The target is a gamma-glutamylcyclotransferase from Gammaproteobacteria. Its site combines helices, strands and loops, with aromatic and aliphatic side chains lying among acidic and basic ones. The binder is an antibody Fv. All structures and outcomes here are computed: they are plausible predictions that no experiment has checked.

Target sequence: MTIRVAVYGTLKKGLSNAHYLEHAHYLGTDCLTDIVLYDLGPWPGARLEASLGIDVEVYEIDTNQLQQLDELEDYDAIEPRNGMYDRIQIETRFGLAWVYLYLLPVEGRPRICSGGWLPGEGRDHRNMNDMEETTI

Starting design: VH: QVQLQESGAEVMKPGASVKISCKATGYTFINDKQEWVKQRPGHGLEWIGEISPYNGTPYYNEKFKGKATFTADTSSNTAYMQLSSLTSEDSAVYYCARQIMATLYWGQGTTLTVSS VL: DIELTQSPATLSVTPGDSVSLSCRASQSVLAFAHWYQQKSHESPRLLIKYMKKHESGIPSRFSGSGSGTDFTLSINSVETEDFGMYFCQQFEMLPITFGGGTKLEIK

This is the structural model for those sequences.
């Protein structure tokens, strides 16, 4: 069975967790209007809300890779409410793909309704007052 | 089955250097950052920094820049922390930890005693 | 750096008492904080993640509450095995910081 994942955050090419997908088959990009992103600092979180389109990368993965992603995202298959992320299937250009959905509070965090997420602030890149570069 | 095994206790003289090892088993070593934490009696827990084993990139808490140096050896699944120019202030228990989405899973700790 | 202040520094109780341990952050950490237990000569053990959620295998007498700058670990009916140190940790921003700890000791 083919398993697909659509990723919007640290798992994207060139970002801090891209190595989880190093051996996965990259299918291409898509733009999903079913989700918005919240910028949590070192990582983003998606919610099921209509948007102007969020850029994702879509990969074909195996069961072992899915299990490693579930561990990374703290997805609890038995009781998803106990985890940091849930996941659901969303239609992409490449077929149905898993999308991780953030479960923790987002109040006060920037909401991203279009485009993509890039790391700008948070624990993995800089302290609050030390912004070494601005990138797109 | 996941385990972080640190090297044994060390007694060192001031001015020396020491290298503490942290061997990982039971998971894919390059997937997760390796964290280092210092614990002194009366001073609680202090985050020293972290290293990504995937690309060897370290991040140091500013308080420990110049004191601590991190490396990782992917062939042996082992992270290392070297502490230089030891003083009595470096006497502490040092933990390595596996970070999964900012949650820390700790090794057993390495006690370092610096005395003359 | 985000400073975490734990109070009280020491709680002396008898088994069966219920207690609350406080952690206050110098700025909001939303839900990005954990609670750890550390018994003598042991490494820290994760109890509560994201302020409110149990780690697997943690007894139900432990609970977490709060958000933002103020959060609490509660122990309903303390057992003899619960004596030790308790630390809060934040991960909203680097550097990762910990509270100074609360020692739970037998009266």
């Amino acid at each position: 069975m083919t398993i697909r994942v659509a990723v919007y955050g640290t798992l994207k090419k060139g970002l801090s967790n891209a190595h989880y997908l190093e051996h996965a088959h990259y299918l291409g990009t898509d733009c999903l209007t079913d989700i918005v992103l919240y910028d949590l600092g070192p990582w983003p979180g998606a919610r099921l809300e209509a948007s102007l389109g969020i850029d994702v990368e879509v990969y074909e993965i195996d069961t072992n890779q899915l299990q490693q992603l579930d561990e990374l995202e703290d997805y609890d298959a038995i009781e998803p409410r106990n985890g940091m992320y849930d996941r659901i299937q969303i239609e992409t250009r490449f077929g149905l793909a898993w999308v991780y959905l953030y479960l923790l509070p987002v109040e006060g965090r920037p909401r991203i309704c279009s485009g993509g997420w890039l790391p700008g602030e948070g624990r993995d890149h800089r302290n609050m007052n030390d912004m070494e570069e601005t990138t797109i | 089955q996941v385990q972080l095994q640190e090297s044994g206790a060390e007694v060192m003289k001031p001015g020396a250097s020491v290298k503490i090892s942290c061997k990982a088993t039971g998971y894919t070593f390059i997937n997760d950052k390796q964290e280092w934490v210092k614990q002194r009696p009366g001073h609680g827990l202090e985050w020293i920094g972290e290293i990504s084993p995937y690309n060897g990139t370290p991040y140091y808490n500013e308080k420990f820049k110049g004191k601590a140096t991190f490396t990782a050896d992917t062939s042996s699944n082992t992270a290392y922390m070297q502490l230089s120019s030891l003083t009595s202030e470096d006497s502490a228990v040092y933990y390595c930890a596996r970070q999964i989405m900012a949650t820390l899973y700790w090794g057993q700790g390495t006690t370092l005693t610096v005395s003359s | 750096d985000i400073e975490l202040t734990q109070s009280p520094a020491t709680l002396s109780v008898t088994p069966g008492d219920s207690v609350s341990l406080s952690c206050r952050a110098s700025q909001s950490v939303l839900a990005f904080a954990h609670w750890y237990q550390q018994k003598s000569h042991e490494s820290p053990r994760l109890l509560i993640k994201y302020m409110k959620k149990h780690e697997s295998g943690i007894p139900s007498r432990f609970s977490g509450s709060g958000s933002g700058t103020d959060f609490t670990l509660s122990i309903n009916s303390v057992e003899t095995e619960d004596f030790g140190m308790y630390f809060c940790q934040q991960f909203e921003m680097l550097p990762i910081t910990f509270g100074g700890g609360t020692k739970l000791e037998i009266k």

Numbering runs sequentially along each chain. Binder residues are marked heavy or light, and all others belong to the target.

## Step 1: Heavy 30, 32 and 59

What happens when the starting design takes heavy Ile30Val, Asp32Ser and Tyr59Asn? The swaps are predicted to be harmless but bring no gain, and are not kept. In CDR-H1, heavy Val30 retains the hydrogen bond to His19, which needs only the backbone. Heavy Ser32 gives up the aspartate's hydrogen bond to Tyr20, suggesting that this bond is dispensable here. Heavy 59, in CDR-H2, has no lasting contact either way.

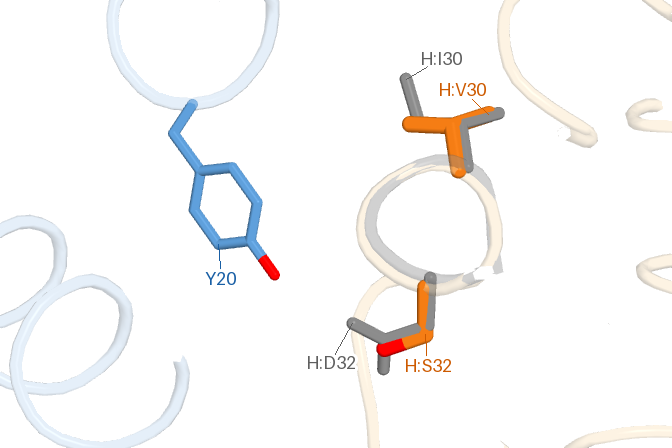
Heavy Ile30Val and Asp32Ser near Tyr20, with old side chains gray, new ones orange and target residues blue. The close-ups each come from a single predicted structure, whose polar contacts are dashed; the text goes by what most predictions agree on, which may be fewer bonds.

## Step 2: Light 30, 91 and 94

How do light Leu30Met, Phe91Ile and Leu94Phe fare? This variant is expected to be a weaker binder and is dropped. Light 30, in CDR-L1, still rests against Arg109. In CDR-L3, light Ile91 loses the ring's contacts with Trp43 and Met84, while light 94 leaves Arg123 and only grazes Asn127. The binder also moves. Lost packing is a plausible cause.

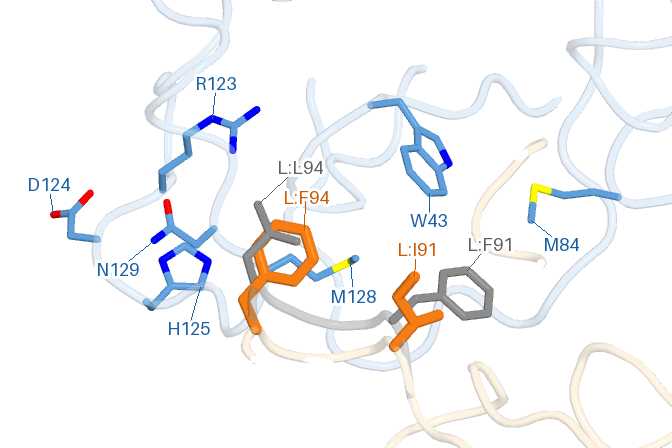
Light Leu94Phe and Phe91Ile with Trp43, Met84 and Arg123.

## Step 3: Heavy 31, 32 and 54

What follows from heavy Asn31Phe, Asp32Asn and Tyr54Arg? They come out ahead in the prediction, giving a new best design so far. Heavy Phe31 trades hydrogen bonds to Tyr20 and Gln68 for packing across His19, Tyr20 and Gln68, and keeps its backbone bond to His19. A broad ring may suit this partly aromatic helical surface.

Heavy Asn32 still bonds to Tyr20, and heavy Arg54 lies against His19 as the tyrosine did. The binder settles differently, losing the bond from heavy Ile30 to His19. No single swap can claim the gain.

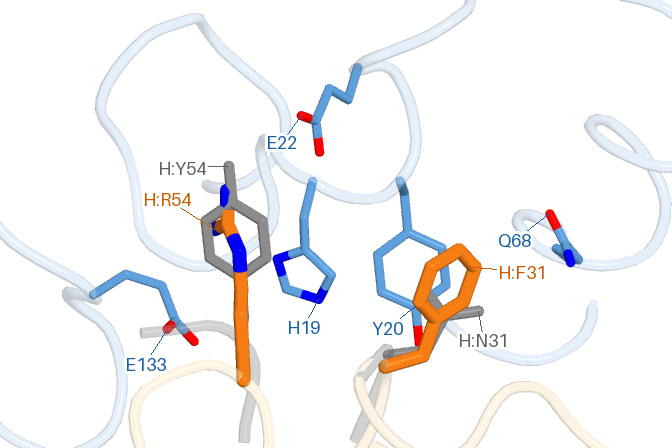
Heavy Asn31Phe and Tyr54Arg with His19, Tyr20 and Gln68.

## Step 4: Heavy 50 and 98, light 92

What do heavy Glu50Asp, heavy Arg98Tyr and light Glu92Tyr do? The variant falls far behind in the prediction, cannot be placed reliably, and is discarded. Heavy Arg98, in CDR-H3, had a salt bridge to Glu71 that a neutral tyrosine cannot make, so it is the leading suspect. Heavy Glu50 had no stable contact, and light Glu92 sat near the like-charged Asp124.

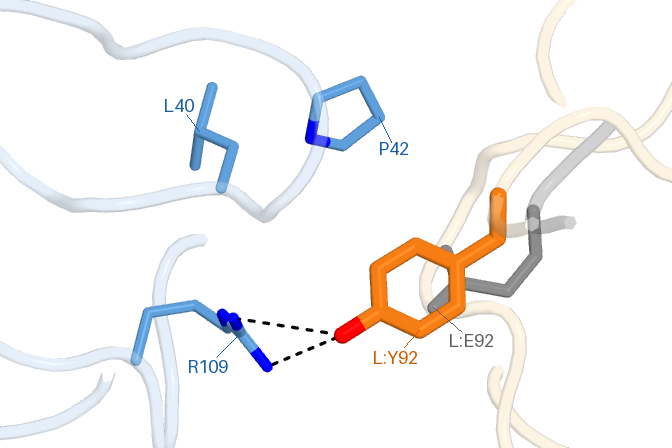
Light Glu92Tyr with Leu40, Pro42 and Arg109.

## Step 5: Light 30 and 32

Do light Leu30Arg and Phe32Ser change anything? The prediction stays about level, and neither is kept. Light Arg30 still touches Arg109, now with two positive charges close together. Light Ser32 loses the ring's contact with Trp43. New contacts, from heavy Met101 to Leu72 and from light Lys49 to the Asn82 backbone, may compensate.

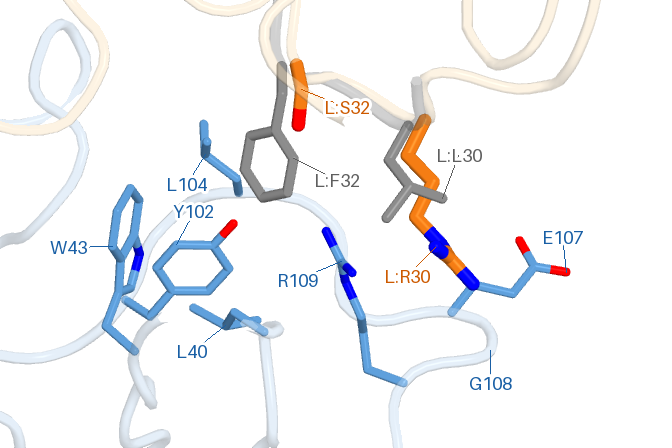
Light Leu30Arg and Phe32Ser with Trp43, Tyr102 and Arg109.

## Step 6: Heavy 31, light 50 and 53

Where do heavy Phe31Gly, light Tyr50Leu and light Lys53Asp lead? They are predicted to be very harmful, leaving no trustworthy binding position, and are dropped. Glycine removes the ring from His19, Tyr20 and Gln68. In CDR-L2, light Tyr50 had bonded to Asp74 and lain against Met84 and Leu104, and leucine cannot make that bond. Light Lys53 had bonded to the Arg81 and Gly83 backbone, whose carbonyls would suit aspartate poorly. Any of these could matter.

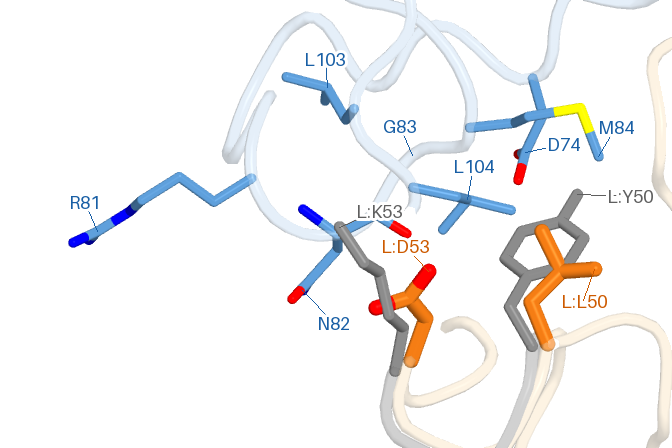
Light Tyr50Leu and Lys53Asp, laid onto the earlier design's pose, with Asp74, Arg81, Gly83 and Met84.

## Step 7: Heavy 28 and 101

What is the effect of heavy Thr28Val and Met101Arg? The result is expected to be a stronger binder and becomes the best design so far. Heavy 28 only brushes Gln68, before and after. In CDR-H3, heavy Arg101 keeps methionine's contacts with Trp43 and Met84, adds Leu72, and forms a salt bridge with Glu73. A long, greasy stem with a positive tip seems to match this patch, though the swap is not tested alone. Light Glu92 also gains a salt bridge to Arg123.

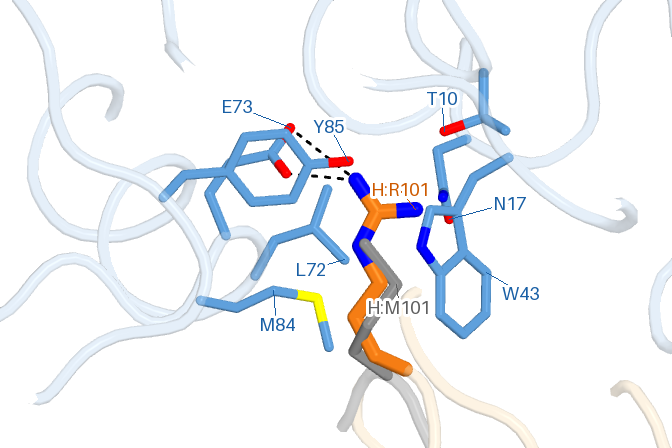
Heavy Met101Arg with Trp43, Leu72, Glu73 and Met84.

## Step 8: Heavy 31, light 50 and 92

How does the design respond to heavy Phe31Asn, light Tyr50Arg and light Glu92Tyr? It is expected to be a much weaker binder, with no dependable placement, so the swaps are rejected. They remove the ring beside His19 and Tyr20, the ring beside Met84 and Leu104, and the charge paired with Arg123. The starting design carried heavy Asn31, which casts more suspicion on the light swaps.

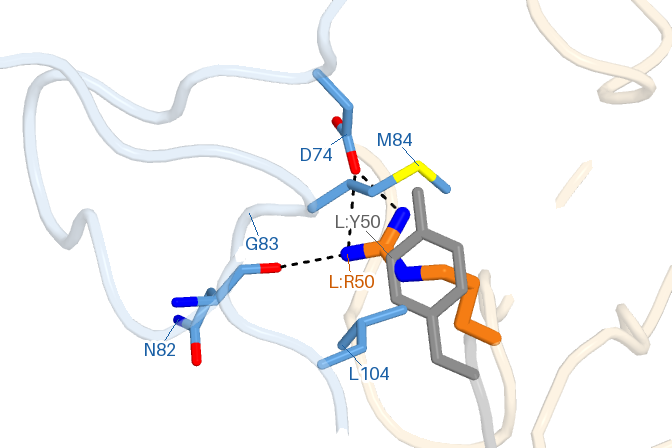
Light Tyr50Arg with Asp74, Met84 and Leu104.

## Step 9: Heavy 33 and 57, light 91

What comes of heavy Lys33Asn, heavy Thr57Asp and light Phe91Val? They finish far behind in the prediction and are not kept. Shorter and uncharged, heavy Asn33 loses lysine's salt bridge to Asp130 and its bond to the Arg126 backbone. Light 91 also loses a bond to Arg126, and heavy 57 no longer grazes Asn129. The binder shifts, separating light Tyr50 from its bond with Asp74 and light Leu94 from Arg126, so the damage appears widespread.

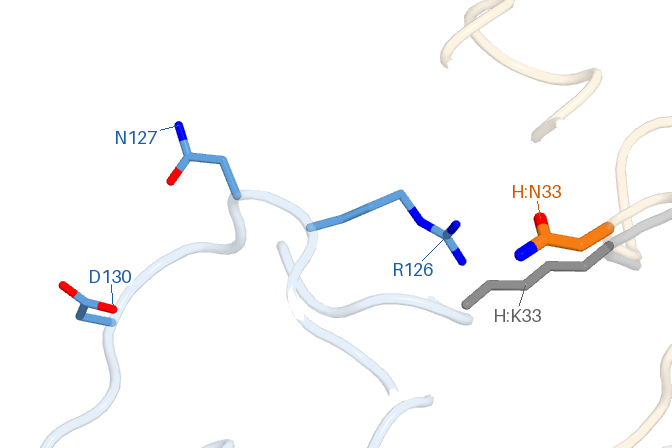
Heavy Lys33Asn with Arg126, Asn127 and Asp130.

## Step 10: Heavy 31, light 30 and 91

What about heavy Phe31Tyr, light Leu30Tyr and light Phe91Trp? Together they are predicted to be harmless, and the best design so far stands. Heavy Tyr31 holds His19 and Tyr20 but loses Gln68. Light Tyr30 sits more fully against Arg109. Light Trp91 keeps the backbone bond to Arg126 and adds packing with Pro42, Trp43 and Arg126. Larger rings seem to fit, but the added contact brings no clear advantage.

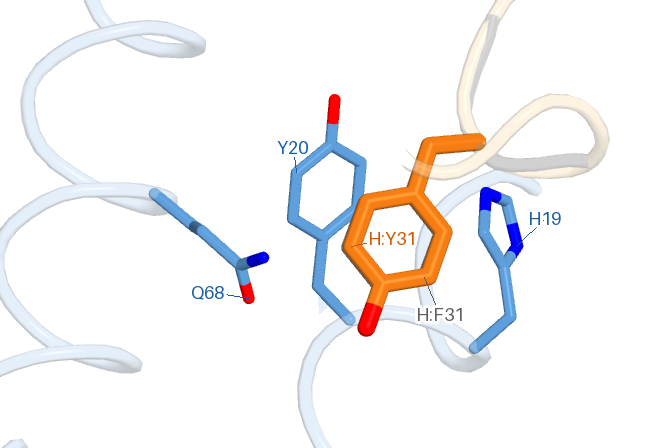
Heavy Phe31Tyr with His19, Tyr20 and Gln68.

## Step 11: Heavy 32, 52 and 101

How do heavy Asn32Trp, Ser52His and Arg101Glu turn out? The trio is predicted to be very harmful, yields no reliable complex, and is dropped. Heavy Glu101 replaces Glu73's salt-bridge partner with a like charge, which probably repels. Tryptophan may also be too bulky where heavy Asn32 bonded to Tyr20. Heavy Ser52 had only skimmed Asp130.

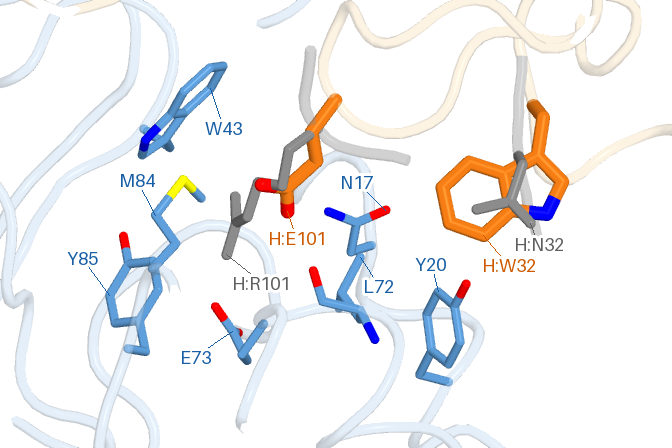
Heavy Arg101Glu and Asn32Trp with Tyr20, Trp43 and Glu73.

## Step 12: Heavy 31, light 50 and 93

What do heavy Phe31Tyr, light Tyr50Phe and light Met93Leu bring? A much weaker binder is expected, and none is kept. Heavy Tyr31 preserves its contacts and was tolerated in step 10, while light 93 loses only glancing ones. Light Phe50 still meets Met84 and Leu104 and adds Trp43, but has no hydroxyl to bond with Asp74, which is the likeliest cause. Contacts with Glu71, Arg123 and Arg126 are lost elsewhere too.

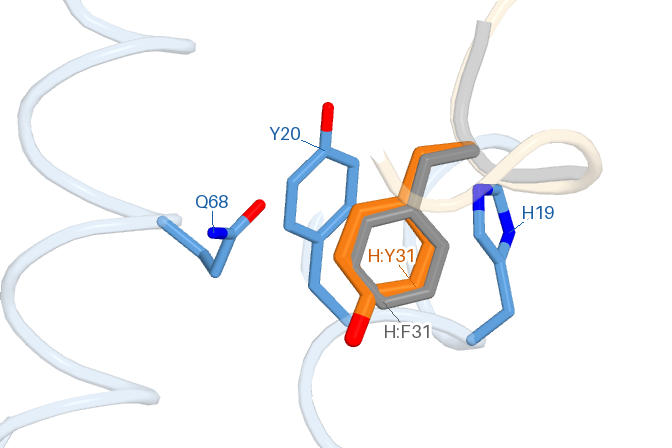
Heavy Phe31Tyr beside His19, Tyr20 and Gln68.

## Step 13: Heavy 31 and 59

Where do heavy Phe31Ser and Tyr59Trp leave the design? It comes out far behind in the prediction, and both are discarded. Heavy Ser31 bonds to His19 and touches Tyr20, but no longer packs with His19 or Gln68. Heavy Trp59, where tyrosine only brushed Asn129, now presses against His125 and Asn129. Heavy Ile30 gains contact with His19, but bonds to Tyr20, Arg126 and Arg123 disappear elsewhere. Either the lost ring or the added bulk could be responsible.

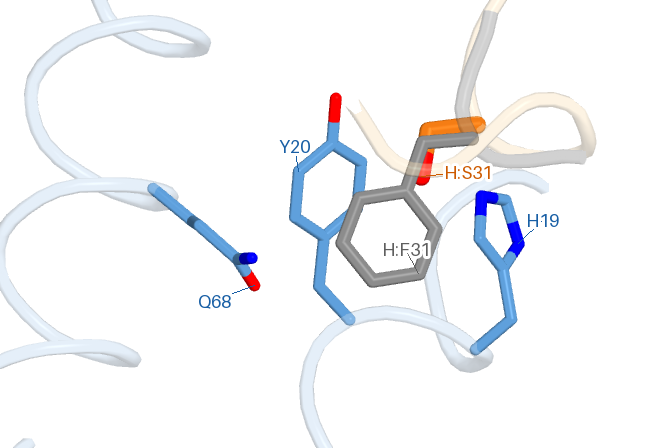
Heavy Phe31Ser with His19, Tyr20 and Gln68.

## Step 14: Heavy 55, light 94

Do heavy Asn55Gln and light Leu94Ile make a difference? They are predicted to be roughly neutral and are not carried forward. In CDR-H2, the longer heavy Gln55 turns a faint touch on Asp130 into packing and a bond to its backbone. Light Ile94 leans on Arg126 as leucine did. The contacts do not explain why the new bond gains nothing.

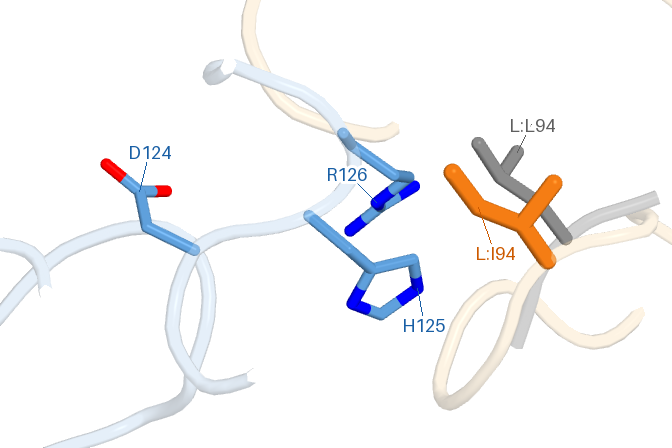
Light Leu94Ile with Asp124, His125 and Arg126.

## Step 15: Light 50, 91 and 94

What results from light Tyr50Asp, Phe91Trp and Leu94Val? The variant is expected to be a far weaker binder and is set aside. Light Asp50 keeps only Leu104, losing Met84 and Asp74, whose charge it now shares. Light Trp91, tolerated in step 10, touches Arg126 without the backbone bond, and light Val94 stays against Arg126. Light Phe32 gains Pro42, while light Glu92 loses Arg123. Suspicion again falls on light 50.

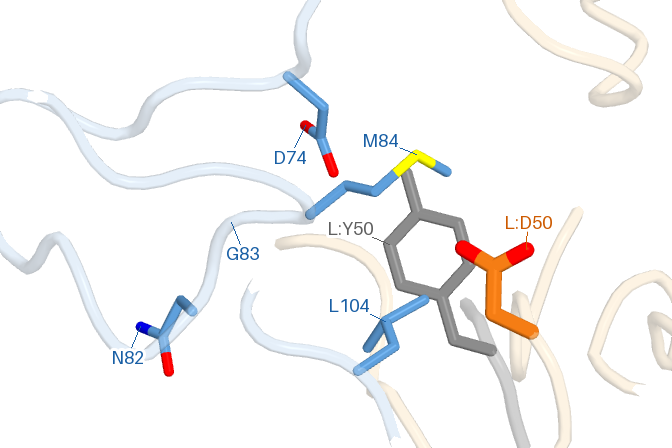
Light Tyr50Asp with Asp74, Met84 and Leu104.

## Step 16: Heavy 28 and 52, light 32

How do heavy Val28Ile, heavy Ser52Asn and light Phe32Leu perform? They are predicted to be helpful and become the best design so far. Their own contacts explain little: heavy Ile28 still grazes Gln68, heavy 52 loses its faint touch on Asp130, and light Leu32 only skims Trp43, Met84, Tyr102 and Leu104.

The smaller leucine may let its neighbors settle closer, since light Tyr50 gains Gly83, light Phe91 gains Trp43, and light His54 forms a backbone bond with Asn82. Heavy Lys33 loses its bond to Arg126.

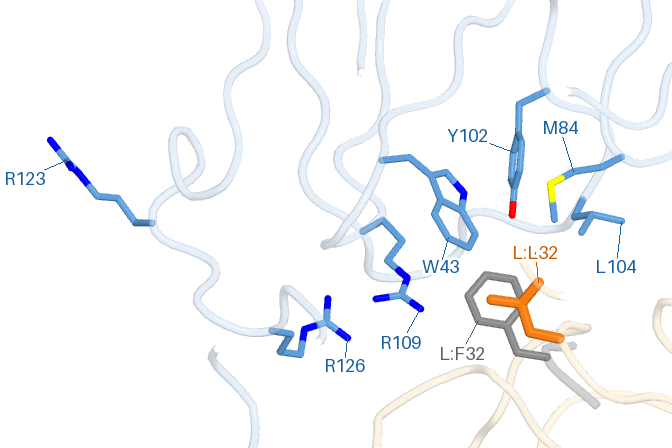
Light Phe32Leu with Trp43, Met84, Tyr102 and Leu104.

## Step 17: Heavy 100 and 104

What happens with heavy Ile100Val and Leu104Phe, both in CDR-H3? The pair comes out behind in the prediction and is dropped. One carbon shorter, heavy Val100 keeps Glu71 but loses Leu72, and heavy Arg101 loses Leu72 as well. Heavy 104 has no lasting target contact either way, so poorer hydrophobic packing around Leu72 is the simplest explanation.

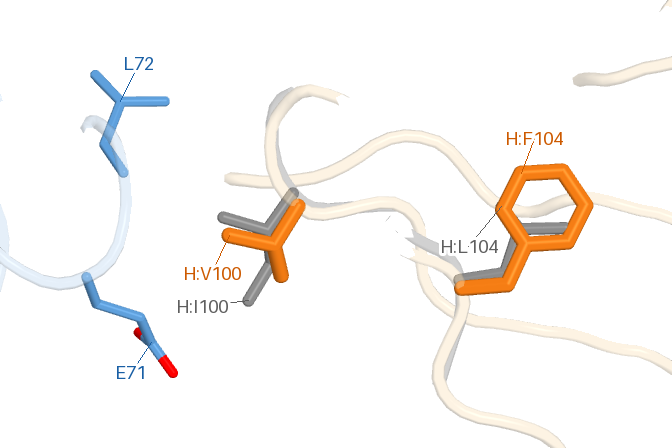
Heavy Ile100Val and Leu104Phe with Glu71 and Leu72.

## The resulting design

The overall best is the design from step 16, which is expected to be a much stronger binder than the start and has a confidently modelled interface. It carries heavy Thr28Ile, Asn31Phe, Asp32Asn, Ser52Asn, Tyr54Arg and Met101Arg, plus light Phe32Leu.

Final design: VH: QVQLQESGAEVMKPGASVKISCKATGYIFIFNKQEWVKQRPGHGLEWIGEINPRNGTPYYNEKFKGKATFTADTSSNTAYMQLSSLTSEDSAVYYCARQIRATLYWGQGTTLTVSS VL: DIELTQSPATLSVTPGDSVSLSCRASQSVLALAHWYQQKSHESPRLLIKYMKKHESGIPSRFSGSGSGTDFTLSINSVETEDFGMYFCQQFEMLPITFGGGTKLEIK

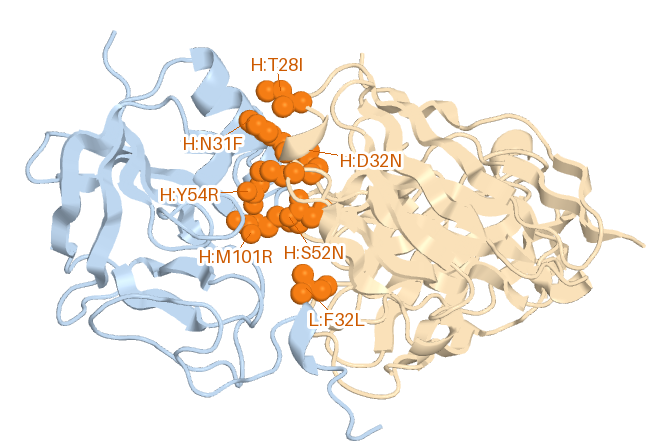
The whole final complex, with the target pale blue, the binder pale orange, and side chains that differ from the start as orange spheres.

## What this target wants

Because swaps came in groups, these preferences are inferences. In CDR-H3, the predictions favor positive charges at heavy 98 and 101, facing Glu71 and Glu73. Heavy Arg101 also supplies a long stem for Trp43, Leu72, Met84 and Tyr85, and heavy Ile100 is long enough to reach Leu72.

They favor an aromatic ring at heavy 31 against His19 and Tyr20, and another at light 91 near Trp43. At light 50 they favor tyrosine, with its ring against Met84 and Leu104 and its hydroxyl bonded to Asp74; every variant replacing it falls far behind. Nearby, light Lys49 pairs with Asp74 and light Lys53 bonds to the Arg81 and Gly83 backbone, while light Glu92 pairs with Arg109.

The predictions argue against acids at heavy 101 or light 50 and 53, small residues at heavy 31, aliphatic ones at light 91, and losing the charge at heavy 33, heavy 98 or light 92. Extra contacts alone do not ensure a predicted gain.